Fitting a minibinder to an acidic and hydrophobic surface of mannose-specific EIIAB

This site on the PTS system mannose-specific EIIAB component from Pasteurellaceae mixes hydrophobic side chains with glutamates and glutamines across a mostly helical surface. A binder has to cover the nonpolar patches without stranding the polar groups beside them. All structures and binding outcomes described here were computed, and none was measured.

Target sequence, possibly a single domain of the protein: MTTLIVSGHGHFATGLQSALEQIIGQYPKVAFFDFDDKQTTPEQLRQNIEQYLKTEQESAVLFCCDILGGTPFRQCAMIAQQFERAEVIVGTNLQMLIETIMAKDELEFFELVTQALTSANQGITTLSAQQKAKRTARAEDDGI

Starting design, a 64-residue minibinder with three helices: SFREAVERGAPPKVIRRAESGMVRRAARPVKRAIDSGEFSDDQVRILETIYDSLIQRAKELAAQ

Predicted structure:
Amino acid sequence: MTTLIVSGHGHFATGLQSALEQIIGQYPKVAFFDFDDKQTTPEQLRQNIEQYLKTEQESAVLFCCDILGGTPFRQCAMIAQQFERAEVIVGTNLQMLIETIMAKDELEFFELVTQALTSANQGITTLSAQQKAKRTARAEDDGI
Amino acid sequence: SFREAVERGAPPKVIRRAESGMVRRAARPVKRAIDSGEFSDDQVRILETIYDSLIQRAKELAAQ
């Protein structure tokens, strides 16, 4: 069983939580921790996440953070050292979270991390790219 | 499995086919949600987009 921890600056985590719950509802073993430096110190963020994880003993843990090198990333990286199976992903987006949360009981931890990265990258696209892909798909169907 | 194929250094084609199977497994809960009747039309449209993306990825992996 993999526990998912989402953390980022401001309302990154709870903002994504709001959108996520609108689309797929709630899932067990998924938690959201904002880092608003007016409200929380780096150490308090880490302690809050650690307290939550005490109930997830011997779980694999996937941390999904906003940006490389930020406080949420650094605190989650420190926690990850305490687990045999842990990873920190940065550049988290909504598509990555939806697909990863829904798949987390279907995939083992290595698979889940690999799929999460693919999902995140697939969620970064443009209108133009989607229009070109549709034209190419139609041409291949017609010509194949 | 996908992890086993990667760890043993299987040929790239074998790894891609194993990954394709993993992606199809990841698509199953999305399909179950679509078919459940528990989501609004707008939610289903989003889930269908996600499902189609996963299936297309699985097909691309299998095609090498």
């Amino acid at each position: 069983m993999t526990t998912l921890i989402v953390s980022g600056h401001g309302h990154f985590a709870t903002g994504l939580q709001s959108a996520l719950e609108q689309i797929i509802g709630q899932y067990p073993k998924v938690a959201f921790f904002d880092f608003d430096d007016k409200q929380t110190t780096p150490e308090q963020l880490r302690q809050n996440i650690e307290q939550y994880l005490k109930t997830e003993q011997e779980s694999a843990v996937l941390f999904c953070c906003d940006i490389l090198g930020g406080t949420p990333f650094r605190q989650c990286a420190m926690i990850a050292q305490q687990f045999e199976r842990a990873e920190v992903i940065v550049g988290t987006n909504l598509q990555m979270l939806i697909e990863t949360i829904m798949a987390k009981d279907e995939l083992e931890f290595f698979e889940l991390v690999t799929q999460a990265l693919t999902s995140a990258n697939q969620g970064i696209t443009t209108l133009s790219a989607q229009q070109k892909a549709k034209r190419t798909a139609r041409a291949e169907d017609d010509g194949i | 499995s996908f992890r086993e194929a990667v760890e043993r250094g299987a040929p790239p084609k074998v790894i891609r086919r194993a990954e394709s199977g993993m992606v199809r497994r990841a698509a199953r809960p999305v399909k179950r949600a679509i078919d459940s009747g528990e989501f609004s039309d707008d939610q289903v449209r989003i889930l269908e987009t996600i499902y189609d993306s996963l299936i297309q990825r699985a097909k691309e992996l299998a095609a090498q």

Each mutant was built on, and compared with, the current lead, initially the starting design.

The first swap was arginine 25 to tryptophan, in binder helix 2. The arginine had rested against target Leu107 and formed a salt bridge with Glu111. Predicted binding was sharply reduced. No reliable bound arrangement emerged, plausibly because the bulky, neutral ring could not replace the charge pairing.

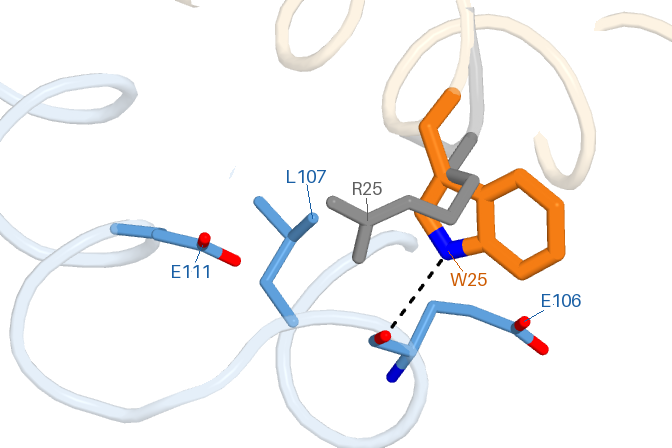
Arginine 25 to tryptophan, with the old side chain gray, the new one orange, and target Glu106, Leu107 and Glu111 blue. Dashes in these pictures mark polar contacts in a single prediction; the text goes by what most predictions agree on, which may be fewer bonds.

Glutamate 19 to glutamine altered a helix 2 residue that only grazed target Thr114 and Thr118. The mutant was predicted to bind far worse. It could not be placed with confidence, and those faint contacts did not explain why removing the charge cost so much.

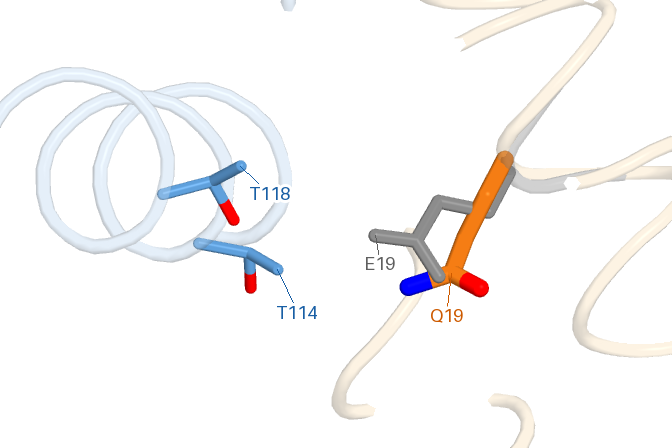
Glutamate 19 to glutamine, overlaid on the earlier design's pose, near target Thr114 and Thr118.

Arginine 25 to proline again replaced the partner of target Leu107 and Glu111. This was predicted to weaken binding greatly. The binder's position became uncertain; besides losing the salt bridge, proline probably disturbed the helix.

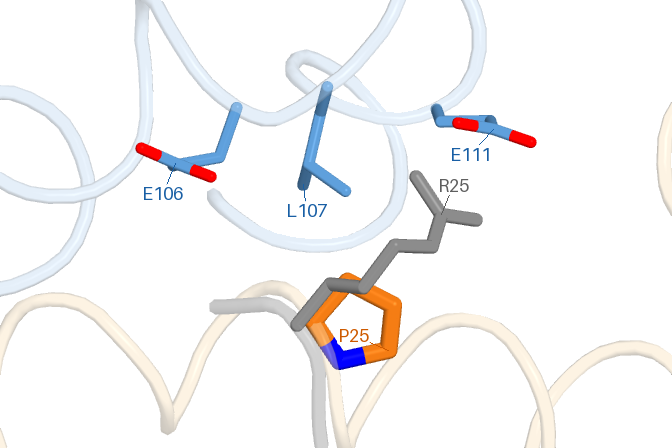
Arginine 25 to proline beside target Glu106, Leu107 and Glu111.

Arginine 25 to alanine cut the same side chain back to a methyl group. Predicted binding was reduced, though less severely, again without a dependable pose. Since alanine is small and suits helices, the arginine's own contacts appeared to matter, with bulk or backbone strain adding to the other losses.

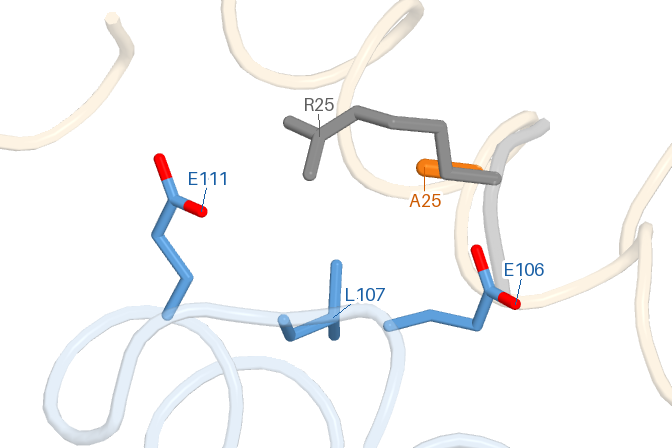
Arginine 25 to alanine beside target Glu106, Leu107 and Glu111.

Phenylalanine 39 to isoleucine, in a binder loop, came with serine 53 to glutamine, in helix 3. The phenylalanine had lain against target Ile24, while the serine scarcely reached target Gln95 and Gln122. The pair was predicted to strengthen binding and became the current lead. Binder Ile39 made no lasting contact, but Gln53 hydrogen-bonded to target Gln95 and pressed against Gln122. Its longer reach may have helped, although neither swap was tested alone. Elsewhere, binder Arg3 lost its salt bridge to target Glu108, Gln43 its hydrogen bond to target Gln22, and Leu47 its packing against target Met102.

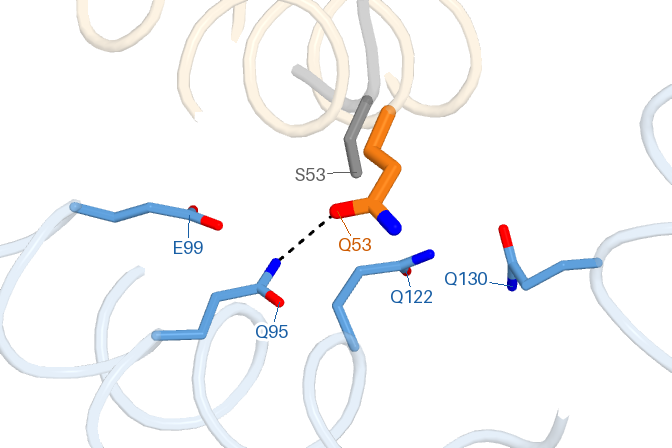
Serine 53 to glutamine among target Gln95, Glu99, Gln122 and Gln130.

Phenylalanine 2 to tyrosine changed a helix 1 contact with target Phe110 and Thr114, while glutamine 53 to serine shortened the partner of target Gln95 and Gln122. This mutant was predicted to bind worse. The tyrosine kept the ring's contacts, but the serine only brushed Gln122. Either the missing hydrogen bond or tyrosine's hydroxyl could have been responsible.

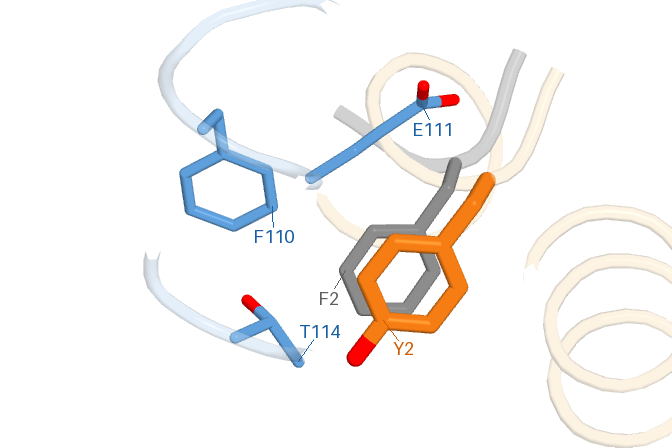
Phenylalanine 2 to tyrosine near target Phe110, Glu111 and Thr114.

Isoleucine 50 to lysine replaced a helix 3 residue nestled against target Gln95, Ile98 and Glu99. It was expected to reduce affinity greatly. No trustworthy complex resulted, suggesting that this snug position could not accommodate a long, charged side chain despite the nearby glutamate.

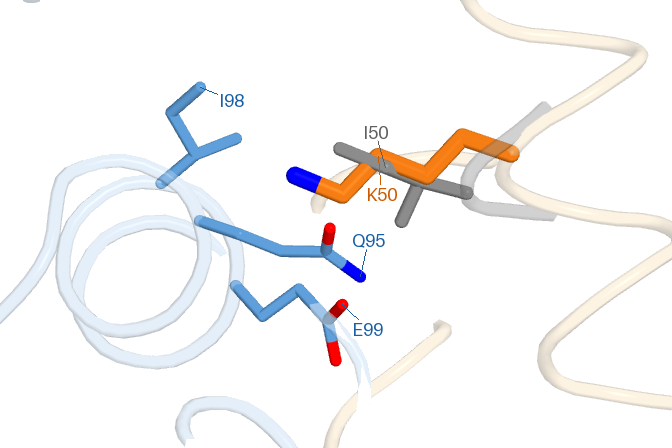
Isoleucine 50 to lysine, overlaid on the earlier design's pose, with target Gln95, Ile98 and Glu99.

Arginine 8 to serine changed a helix 1 residue with no persistent target contact. Predicted binding was essentially unchanged, and the swap was not kept. The serine made no stable contact either, consistent with a position outside the interface.

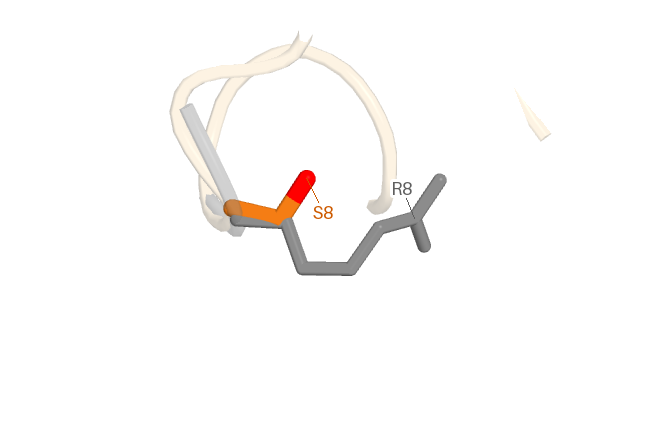
Arginine 8 to serine, with no target residue close enough to draw.

Isoleucine 50 to threonine and glutamine 53 to serine together altered the helix 3 face that met target Gln95, Ile98, Glu99 and Gln122. Predicted binding stayed about the same, so the current lead stood. The threonine hydrogen-bonded to Gln95 and leaned on Glu99, the serine skimmed Gln122, and binder Leu47 regained its packing against target Met102. The new hydrogen bond may have compensated for the one lost.

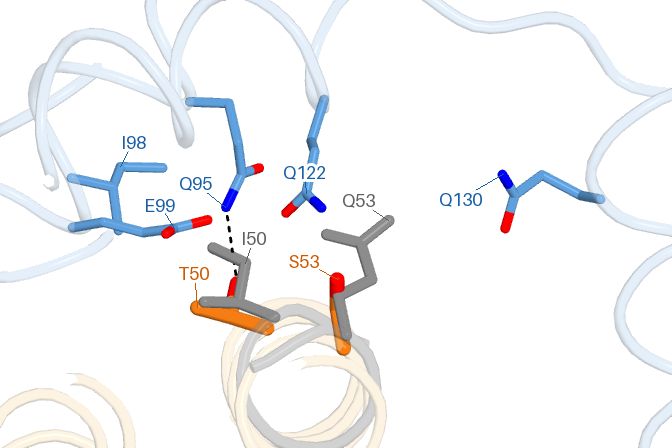
Isoleucine 50 to threonine and glutamine 53 to serine near target Gln95, Ile98, Glu99 and Gln122.

Arginine 3 to glutamate, in helix 1, accompanied leucine 47 to valine, in helix 3. The arginine had lain on target Phe110; the leucine had lightly touched target Ile24, Ile98 and Met102. The combination was predicted to weaken binding. The glutamate still met Phe110, while the valine had no stable contact. Repulsion from target Glu108 and poorer hydrophobic coverage were both plausible causes.

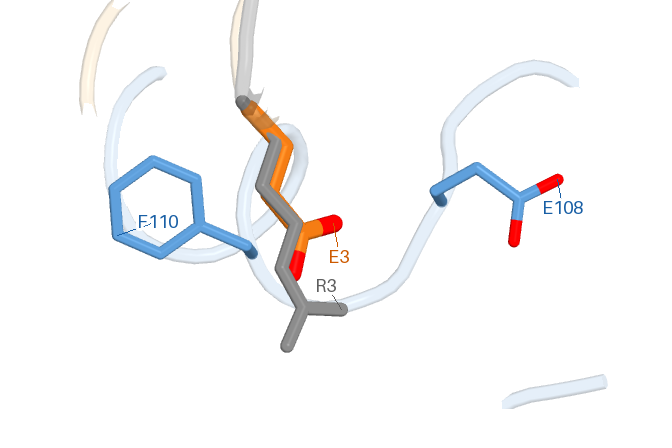
Arginine 3 to glutamate beside target Glu108 and Phe110.

Proline 11 to serine, at a loop position without lasting target contact, was paired with methionine 22 to leucine, where helix 2 met target Leu107 and Glu111. Predicted binding was reduced. The leucine kept those neighbours and the serine gained none, so the contacts left the loss unexplained.

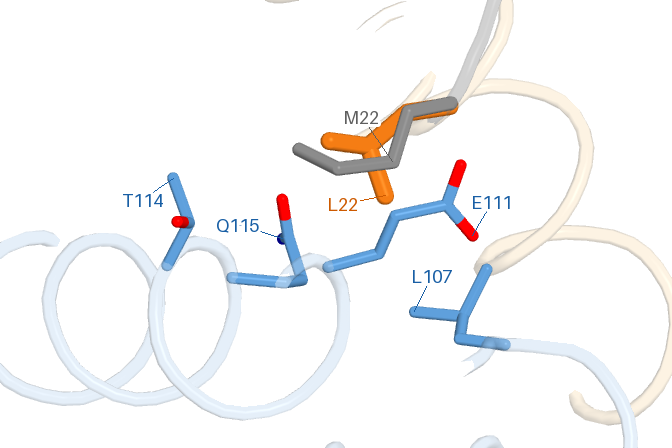
Methionine 22 to leucine among target Leu107, Glu111, Thr114 and Gln115.

Phenylalanine 2 to isoleucine came with alanine 26 to lysine. The ring had covered target Phe110 and Thr114, and the alanine, in helix 2, had grazed target Ala103, Leu107 and Gln115. The mutant was predicted to bind far worse. Its placement was unreliable, perhaps through crowding by lysine, loss of the ring, or both.

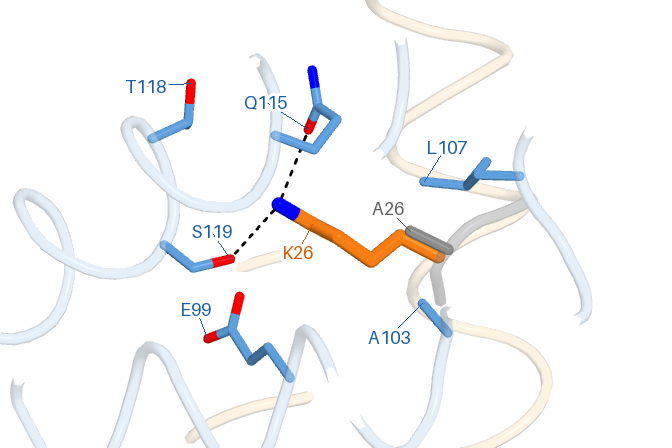
Alanine 26 to lysine near target Glu99, Ala103, Leu107 and Gln115.

Valine 23 to alanine trimmed a helix 2 residue just touching target Gln115, alongside glutamine 53 to serine at the contact with target Gln95 and Gln122. Predicted binding fell steeply, leaving no convincing pose. Other mutants carrying that serine had fared better, hinting that the valine supported the binder's packing, though its effect was not isolated.

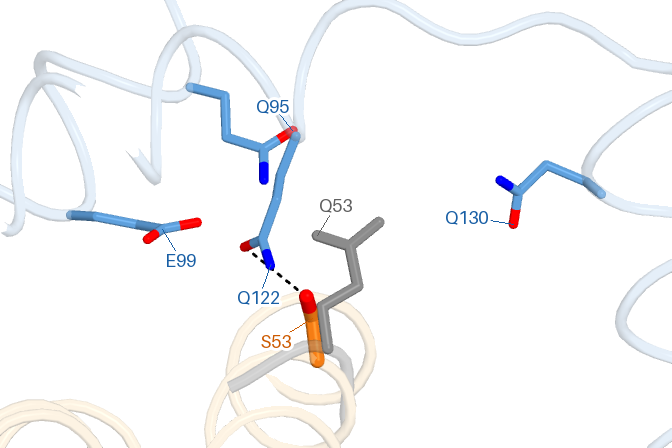
Glutamine 53 to serine among target Gln95, Glu99, Gln122 and Gln130.

Methionine 22 to asparagine was combined with glutamine 43 to phenylalanine, in helix 3. The methionine had contacted target Leu107 and Glu111; the glutamine had rested on target Ile23 and hydrogen-bonded to its backbone. These swaps were expected to reduce affinity. The asparagine kept Glu111 and made a backbone hydrogen bond with target Gln115, while the phenylalanine lay against target Gln22 and Ile23. Binder Arg57 gained a salt bridge to target Glu99, and binder Val6 left target Phe110. The gains apparently did not repay the lost hydrophobic packing and bond to Ile23.

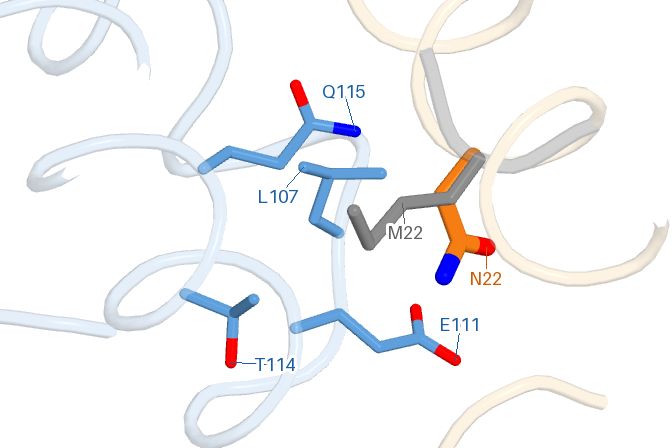
Methionine 22 to asparagine among target Leu107, Glu111, Thr114 and Gln115.

Isoleucine 39 to methionine changed a loop residue that had no stable hold on the target. Predicted binding improved, making this the current lead. The methionine only brushed target Ile23, but binder Gln43 recovered its hydrogen bond to the backbone of target Gln22. A flexible, unbranched side chain may have let the neighbouring helix settle better.

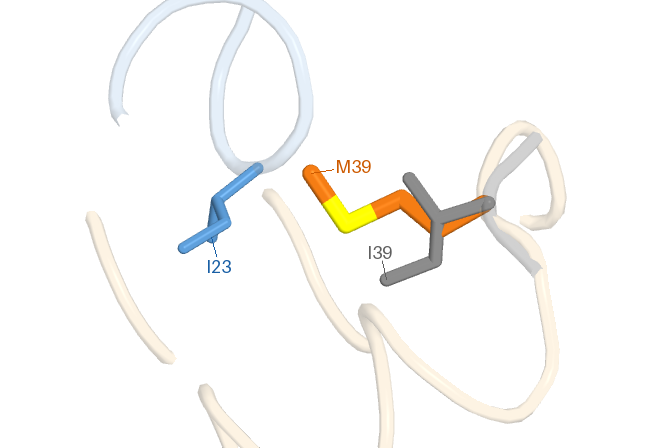
Isoleucine 39 to methionine beside target Ile23.

Arginine 8 to serine was then joined with glutamate 60 to arginine, in helix 3; neither old residue consistently touched the target. The mutant was predicted to bind better and became the current lead. Neither new residue made a lasting contact to explain this. Because the serine alone had been neutral on an earlier lead, the arginine was the likelier contributor, perhaps through longer-range attraction to the acidic surface.

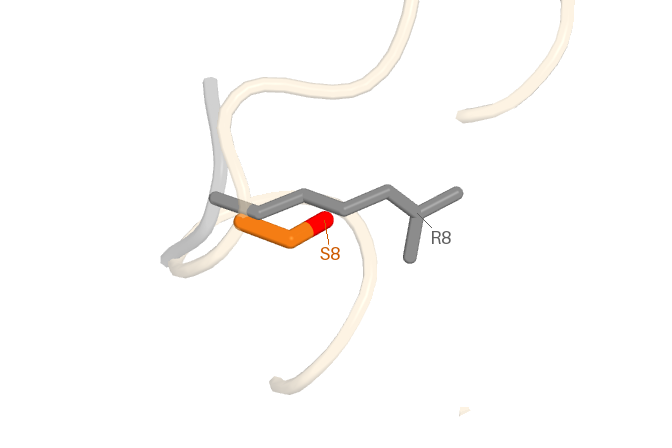
Arginine 8 to serine, with no target residue near enough to show.

Arginine 3 to tyrosine came with valine 30 to tyrosine, in helix 2. In the current lead, the arginine lay against target Phe110 and again formed a salt bridge with Glu108, while the valine met target Met102. The pair was predicted to weaken binding. The tyrosines kept Phe110 and Met102, respectively. Binder Ala26 gained packing against target Leu107, Arg28 a salt bridge to target Glu106, and Arg57 a hydrogen bond to target Gln115. Losing the Glu108 pairing, or adding bulk at Met102, may have outweighed these gains.

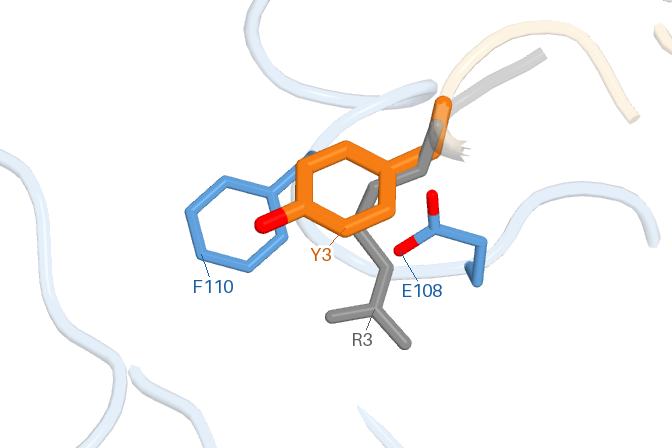
Arginine 3 to tyrosine beside target Glu108 and Phe110.

The best design overall carried arginine 8 to serine, phenylalanine 39 to methionine, serine 53 to glutamine and glutamate 60 to arginine. It was predicted to bind far better than the starting design, with a confidently modelled interface.

Final sequence: SFREAVESGAPPKVIRRAESGMVRRAARPVKRAIDSGEMSDDQVRILETIYDQLIQRAKRLAAQ

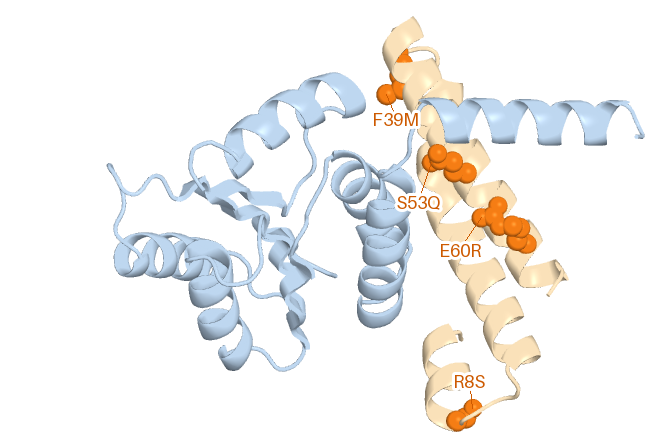
The whole final complex, with the target pale blue, the binder pale orange, and side chains that differ from the start as orange spheres.

The predictions favored binder arginines facing the target's glutamates: Arg3 with Glu108, Arg25 with Glu111 and, though never varied, Arg32 with Glu106. Nonpolar packing came from binder Phe2 against target Thr114, Met22 against Leu107, Pro29 and Val30 against Met102, and Ile46 against Ile23. Binder Gln43 and Gln53 supplied hydrogen bonds to the target's backbone and its Gln95, respectively. Binder position 50 suited a compact, branched side chain, position 39 favored methionine over isoleucine, and position 60 probably favored positive charge.

The predictions argued most directly against replacing binder Arg25, changing Glu19 to glutamine, or putting lysine at position 50. Paired swaps also suggested caution about altering binder Phe2, Arg3, Met22 or Gln43, shrinking Val23, or enlarging Ala26 or Val30. A residue with little target contact was not necessarily free to change.